# Mutating an antibody Fv against a WYL domain-containing protein

The target is a WYL domain-containing protein from the Parcubacteria group.

Target sequence: MPKTEHKIIEVLVAFMRNKVMPLSFSLNNKKYAVNKVNMTYATRIGRDKWYYFAVSSGDDNYKLGFDTENSLWFLEESYFNI

Starting heavy and light chains, each numbered sequentially: VH: EVQLQESGPSLVKPSQTLSLTCSVTGDSVAEDHWSWIRKFPGNKLEYMGYIEDDGDTYYHPSLKSRISITRDTSKNQYYLQLNSVTTEDTATYYCARYKLDYWGQGTSVTVSS VL: DIVLTQSPATLSVTPGDSVSLSCRASQSIDLFLHWYQQKSHESPRLLIKYAKLSQSGIPSRFSGSGSGTDFTLSINSVETEDFGMYFCQQTYRLPYTFGGGTKLEIK

Predicted starting complex, target first:
Amino acid sequence: MPKTEHKIIEVLVAFMRNKVMPLSFSLNNKKYAVNKVNMTYATRIGRDKWYYFAVSSGDDNYKLGFDTENSLWFLEESYFNI
Amino acid sequence: EVQLQESGPSLVKPSQTLSLTCSVTGDSVAEDHWSWIRKFPGNKLEYMGYIEDDGDTYYHPSLKSRISITRDTSKNQYYLQLNSVTTEDTATYYCARYKLDYWGQGTSVTVSS
Amino acid sequence: DIVLTQSPATLSVTPGDSVSLSCRASQSIDLFLHWYQQKSHESPRLLIKYAKLSQSGIPSRFSGSGSGTDFTLSINSVETEDFGMYFCQQTYRLPYTFGGGTKLEIK
Repeated sequence: MPKTEHKIIEVLVAFMRNKVMPLSFSLNNKKYAVNKVNMTYATRIGRDKWYYFAVSSGDDNYKLGFDTENSLWFLEESYFNI
Repeated sequence: EVQLQESGPSLVKPSQTLSLTCSVTGDSVAEDHWSWIRKFPGNKLEYMGYIEDDGDTYYHPSLKSRISITRDTSKNQYYLQLNSVTTEDTATYYCARYKLDYWGQGTSVTVSS
Repeated sequence: DIVLTQSPATLSVTPGDSVSLSCRASQSIDLFLHWYQQKSHESPRLLIKYAKLSQSGIPSRFSGSGSGTDFTLSINSVETEDFGMYFCQQTYRLPYTFGGGTKLEIK
């Protein structure tokens, strides 16, 4: 069952030619390595462009959001017990 | 430049419906979220609710039975309707872009017999 | 609802003084705290978003700090145009709420 998180996080990100890859994120002073990026998509909220990343870390899945206007990363959702 | 302007009556009788219009220029109402905020006498601010770019709404729980926020994207306007007003609804009403980075000038509304 | 308590209610200063305004949340709101200025007969103006990010066009003398429950707006060397009301607002959880404000006035 998804859990809504709504938290600002720190993300280590690799930028490649036309690809943005979150490598790890920190939440509550704990580091989570990103094992796999399962899906990436972009949307707009008005003039603000957002990128979303569905990622796996260990046995759990997470939805990360990136606000390009403020250069802030968010943990949006956590998916446990899959 | 984004500009918002409120319009509507400055005096409303108790039990009537308060209706306000926000006219937006420099941005598209269809492409962002838009808010209504009010400021009571004594400088207390209340976030009343918002309408999303897809037309869905959020309302403050204390207002949910009485409030409606709608829009007309062809006129680039959005609206506040507050039913069954009392003197406790006397306030300055602001429209604002969802991020609260652009506000209207505010319109003073008095609810009185 | 999340309550934001601002202190002091009134702060009297001379231009050139440096000041700090406090906002305290009733529960952790992470960094989802924003600061607004409202001068007499004007609409609120966004100063600081997400606790510490300056809105475009805001003078550098305004800065924000804090996280969790305790937040501070700092004004380094207050100018005459800075007098007015200051409000904090949280967007961590609906309903979004504002603090009661701090009045910054000339001594």

Every structure here is predicted, and every binding outcome is inferred from those structures rather than measured.

1. Q: Light Leu31, in CDR-L1, rests against target Ile8. What does Leu31Ile do? A: Predicted affinity falls, so the parent sequence, the best design so far, stands. The mutant cannot be placed reliably on the target. Branching next to the backbone may suit this loop position poorly.

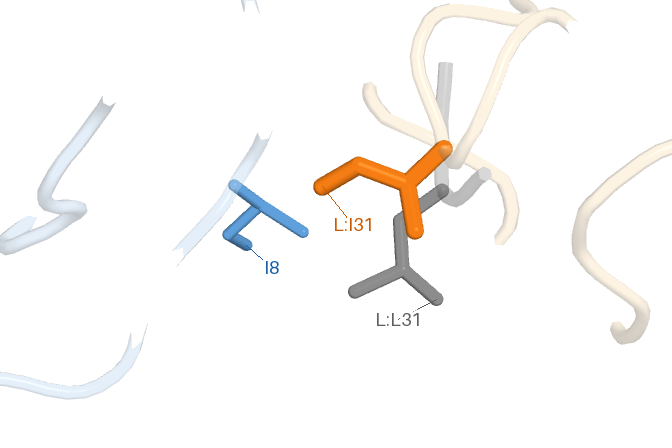
Light Leu31Ile beside target Ile8, with the old side chain gray, the new one orange and the target blue. Each close-up shows one of several predicted models, with close polar atoms joined by dashes; some don't hold up in repeat predictions, and the text doesn't count them.

2. Q: Light Phe32, in CDR-L1, lies against target His6, Ile8 and Phe74. How does Phe32Trp fare? A: The modelled interaction gets weaker, and Phe stays. No dependable binding geometry emerges, perhaps because the double ring is too bulky for this spot.

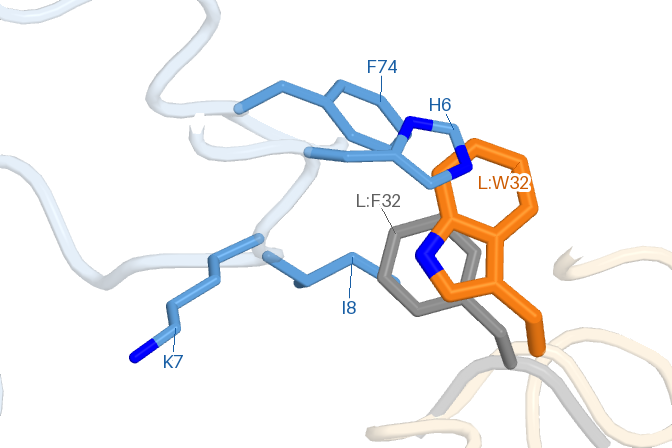
Light Phe32Trp with target His6, Lys7, Ile8 and Phe74.

3. Q: Heavy Asp56, in CDR-H2, has no consistent contact with the target. What follows from Asp56Lys? A: The mutation is expected to enhance affinity, and it joins the parent sequence. Lys finds no regular partner either, so contacts do not explain the gain. A longer-range effect of reversing the charge is possible.

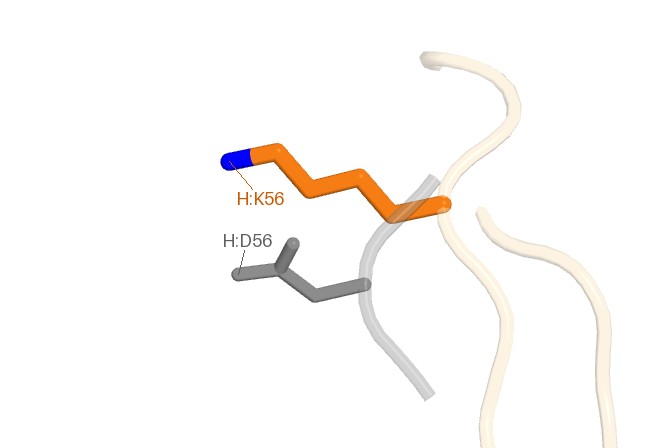
Heavy Asp56Lys, with no target residue near enough to draw.

4. Q: Heavy Asp53, in CDR-H2, just grazes target Gly46. What is the effect of Asp53Ala? A: It is predicted to impair binding and is dropped. The bound arrangement becomes uncertain. The carboxylate may help attract this basic stretch of the target, which includes Arg44 and Arg47.

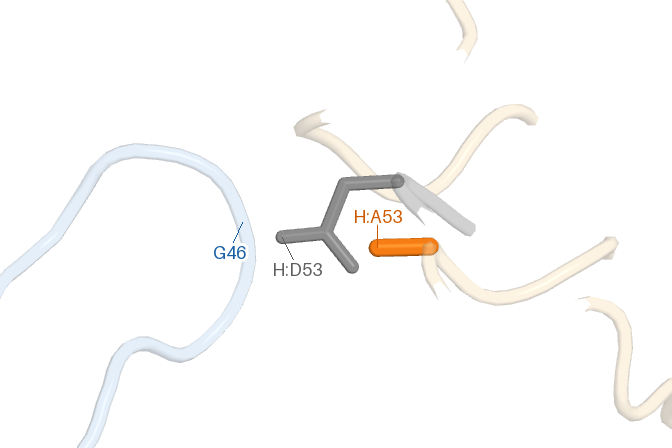
Heavy Asp53Ala beside target Gly46.

5. Q: Light Thr91, in CDR-L3, makes glancing contact with target His6. What happens with Thr91Ser? A: Predicted affinity is about the same, and Thr is kept. Ser brushes the histidine just as lightly, suggesting that the methyl group contributes little.

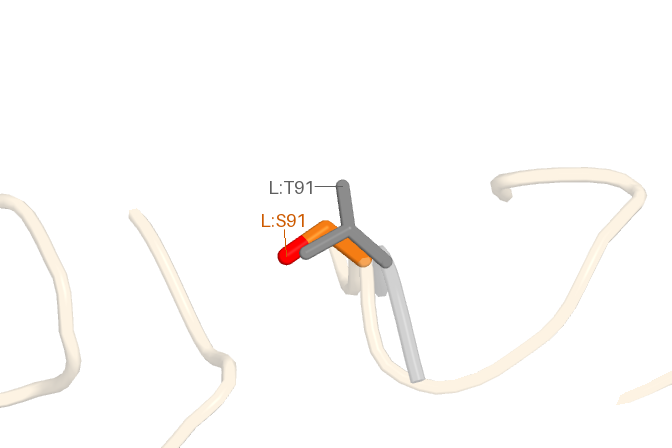
Light Thr91Ser, with no target residue within drawing distance.

6. Q: Heavy His33, in CDR-H1, presses against target Ile45 and Gly46. How does His33Asn compare? A: Predicted affinity rises, and this design becomes the parent sequence. Asn only skims those residues, but salt bridges appear between heavy Asp32 and target Arg47, and between heavy Asp53 and target Arg44. The smaller side chain may give these charges room to pair.

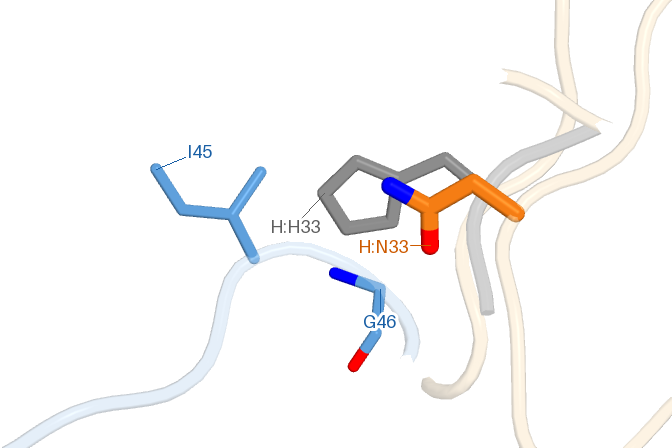
Heavy His33Asn with target Ile45 and Gly46.

7. Q: Light Leu31 still sits against target Ile8. What does Leu31Gln do? A: The modelled interaction gets stronger, and Gln is carried forward. It keeps the contact with target Ile8, while light Leu53 now also reaches target Asn70. A flexible, polar side chain may let the light chain settle more favorably.

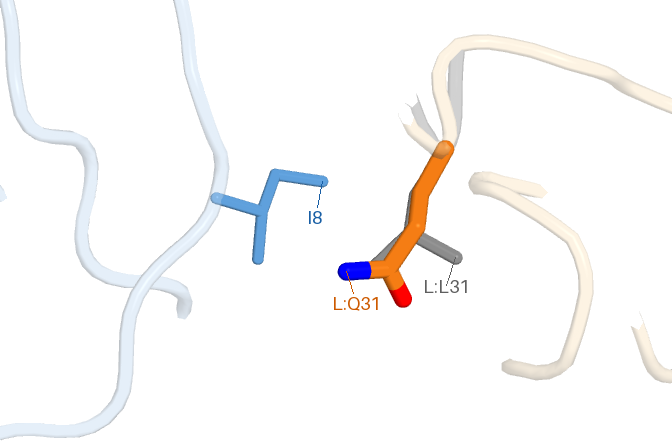
Light Leu31Gln beside target Ile8.

8. Q: The ring of light Phe32 meets target His6, Ile8 and Phe74. What comes of Phe32Leu? A: Predicted affinity is lower, so Phe remains. Leu touches target His6 and Ile8 but misses Phe74. Light Leu53 also leaves target Asn70, and light Tyr92 loses its backbone hydrogen bond to target His6. The ring's reach probably helps seat the neighboring loops.

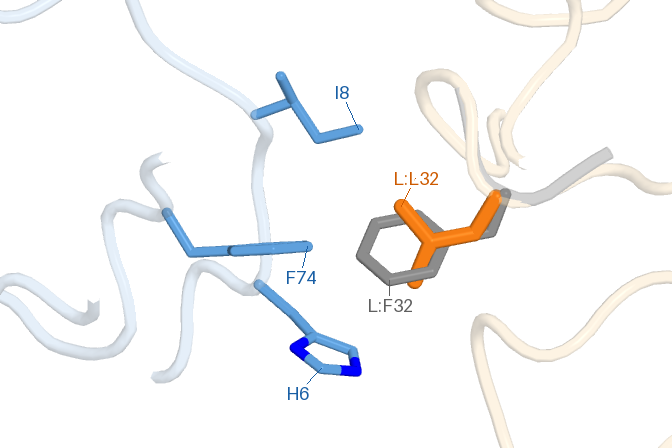
Light Phe32Leu with target His6, Ile8 and Phe74.

9. Q: Heavy Asn33 lightly touches target Ile45 and Gly46. How does Asn33Tyr fare? A: It is expected to reduce affinity and is set aside. Tyr makes fuller contact with both residues, but the salt bridge from heavy Asp32 to target Arg47 disappears. As with His, a ring here seems to cost more in charge pairing than it earns in packing.

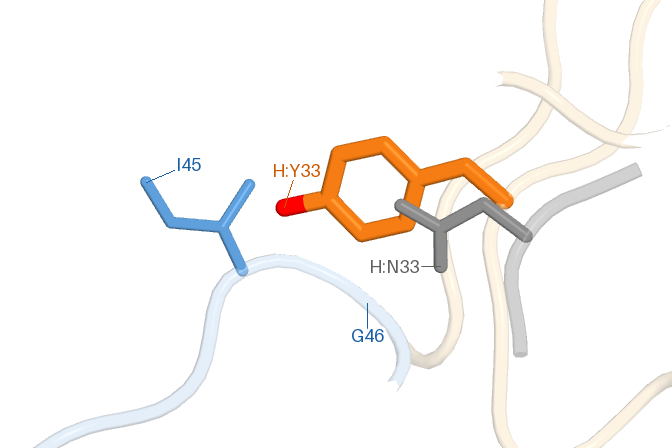
Heavy Asn33Tyr with target Ile45 and Gly46.

10. Q: Heavy Asp27, in CDR-H1, forms a salt bridge with target Arg47. What follows from Asp27Tyr? A: Predicted affinity falls sharply, and Asp stays. The design has no reliable placement on the target. A neutral ring cannot replace the ion pair, which is the likely cause.

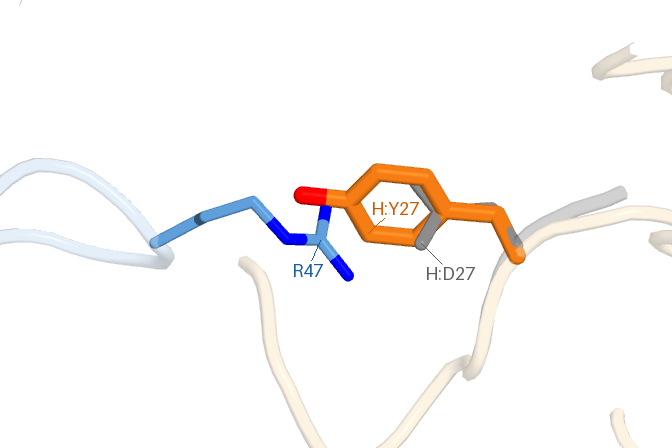
Heavy Asp27Tyr, overlaid on the parent's pose, beside target Arg47.

11. Q: Light Thr91 grazes target His6 in the current parent sequence too. What does Thr91Ser do in this background? A: The modelled interaction is essentially unchanged, and Thr is retained. Ser makes the same faint contact, so the methyl group again looks dispensable.

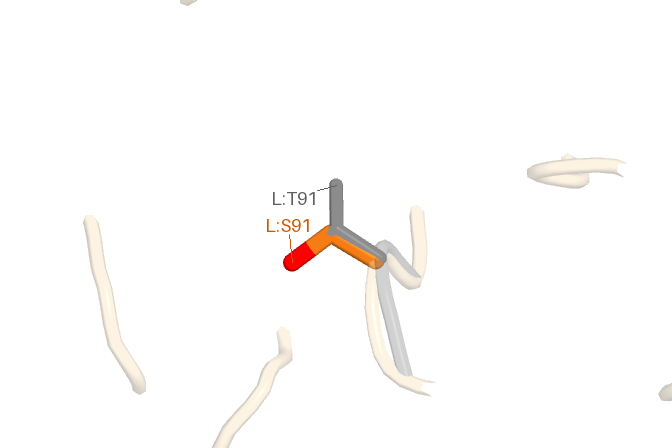
Light Thr91Ser, with no target residue close enough to show.

12. Q: Light Leu53, in CDR-L2, leans on target Asn70 and Leu72. What is the effect of Leu53His? A: The mutation is predicted to impair binding and is not kept. His holds on to target Leu72 but loses Asn70. A flat, polar ring probably fits this partly hydrophobic surface less well than an aliphatic side chain.

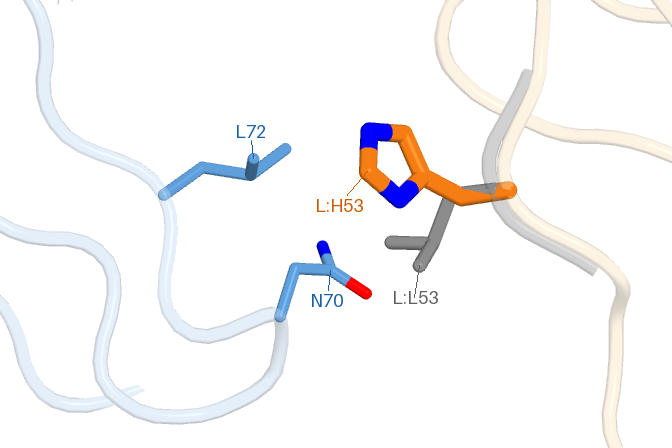
Light Leu53His with target Asn70 and Leu72.

13. Q: Light Tyr92, in CDR-L3, lies against target His6 and hydrogen-bonds to it through its own backbone. What happens with Tyr92Thr? A: The modelled interaction gets much weaker, so Tyr remains. Thr keeps no consistent target contact, although it has the same backbone atoms. The ring's packing may be what holds the backbone in place for that bond.

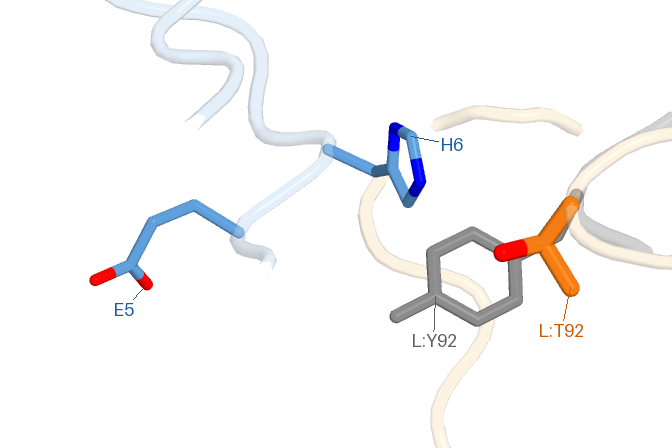
Light Tyr92Thr with target Glu5 and His6.

14. Q: Heavy Asn33 has only marginal contact with target Ile45 and Gly46. How does Asn33Asp compare? A: Predicted affinity is far lower, and Asn is kept. No trustworthy pose is available to show why. The two side chains are nearly the same shape, so charge is the likely cause: a carboxylate may be costly to bury, or may repel nearby acids such as heavy Asp32.

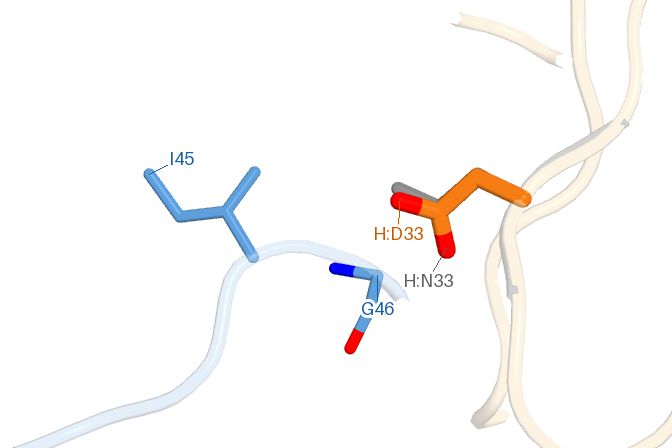
Heavy Asn33Asp, overlaid on the parent's pose, with target Ile45 and Gly46.

15. Q: Light Asp30, in CDR-L1, contacts target Lys7 and hydrogen-bonds to the backbone of target Ile8. What does Asp30Val do? A: It is expected to reduce affinity greatly and is discarded. The binding geometry becomes uncertain. The Val side chain cannot accept a hydrogen bond, so the loop probably loses an anchor on this target strand.

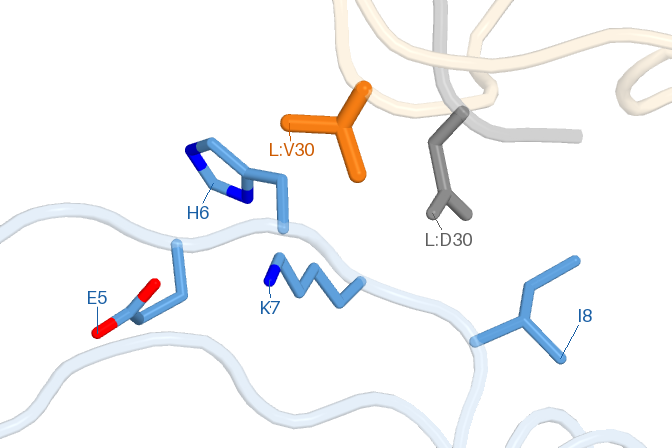
Light Asp30Val with target Glu5, His6, Lys7 and Ile8.

16. Q: Heavy Tyr98, in CDR-H3, only brushes target Ile45. What comes of Tyr98Trp? A: Predicted affinity holds about level, and the parent sequence stands. Trp sits more fully against target Ile45, but heavy Asp32 loses its salt bridge to target Arg47. The two effects may cancel.

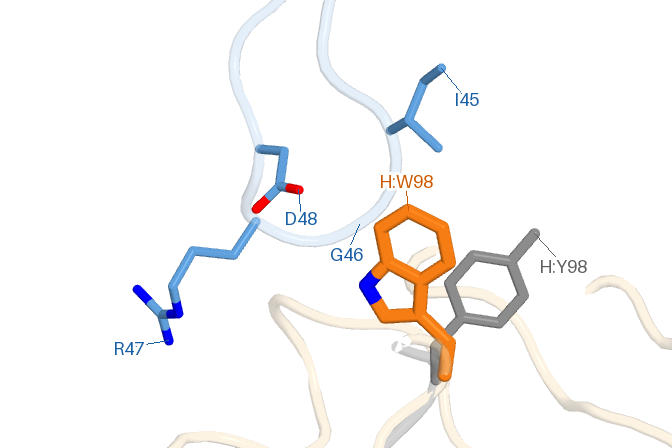
Heavy Tyr98Trp with target Ile45, Gly46, Arg47 and Asp48.

17. Q: Light Phe32 nestles among target His6, Ile8 and Phe74. How does Phe32Tyr fare? A: Predicted binding hardly changes, so Phe is retained. Tyr still meets target His6 and Phe74 and adds a hydrogen bond to the histidine, but gives up target Ile8. This looks like an even trade between similar rings.

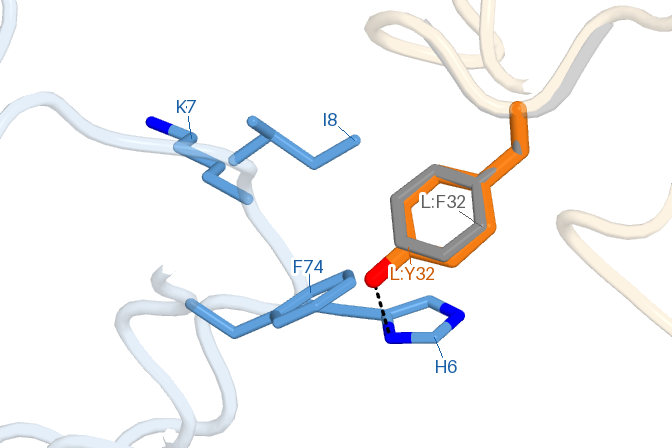
Light Phe32Tyr with target His6, Lys7, Ile8 and Phe74.

The best design overall carries heavy His33Asn/Asp56Lys and light Leu31Gln. Its predicted affinity is far higher than that of the starting design, and its interface is modelled with moderate confidence.

Final sequence: VH: EVQLQESGPSLVKPSQTLSLTCSVTGDSVAEDNWSWIRKFPGNKLEYMGYIEDDGKTYYHPSLKSRISITRDTSKNQYYLQLNSVTTEDTATYYCARYKLDYWGQGTSVTVSS VL: DIVLTQSPATLSVTPGDSVSLSCRASQSIDQFLHWYQQKSHESPRLLIKYAKLSQSGIPSRFSGSGSGTDFTLSINSVETEDFGMYFCQQTYRLPYTFGGGTKLEIK

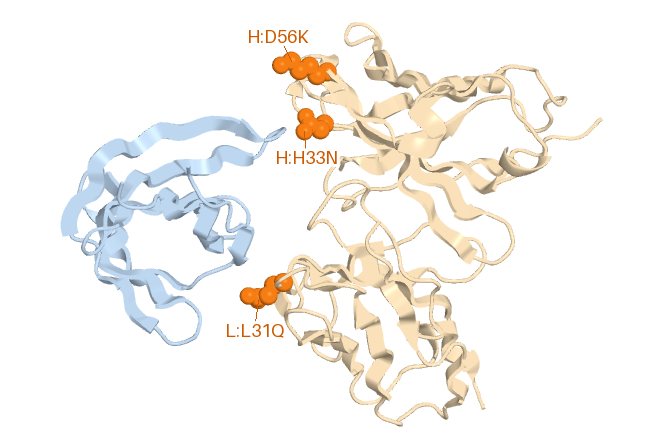
The final complex, with the target pale blue, the binder pale orange and the side chains that differ from the start as orange spheres.

On the light chain, the predictions favor aromatic and aliphatic side chains over target His6, Ile8, Leu72 and Phe74. Light position 32 does best with a single ring, Phe or Tyr, and less well with Leu or Trp. Light Tyr92 and Asp30 appear to be anchors, each combining packing with a hydrogen bond. Gln is the best residue tried at light 31, and Leu is preferred to His at light 53. Light Tyr50 covers target Ile8, Leu72 and Phe74, and light Lys49 hydrogen-bonds to target Asn70, though neither is tested by mutation.

On the heavy chain, the predictions favor charge pairing with the target stretch from Arg44 to Asp48. Heavy Asp27 and Asp32 pair with target Arg47, and heavy Lys99 with target Asp48, although only Asp27 is tested directly. Heavy 53 does better as Asp than Ala, and heavy 56 as Lys than Asp, the latter without any clear contact. Heavy 33 does best with small, neutral Asn. The predictions argue against a ring or an acid at that position, against removing heavy Asp27 or the light-chain anchors, and against adding packing at the expense of a salt bridge.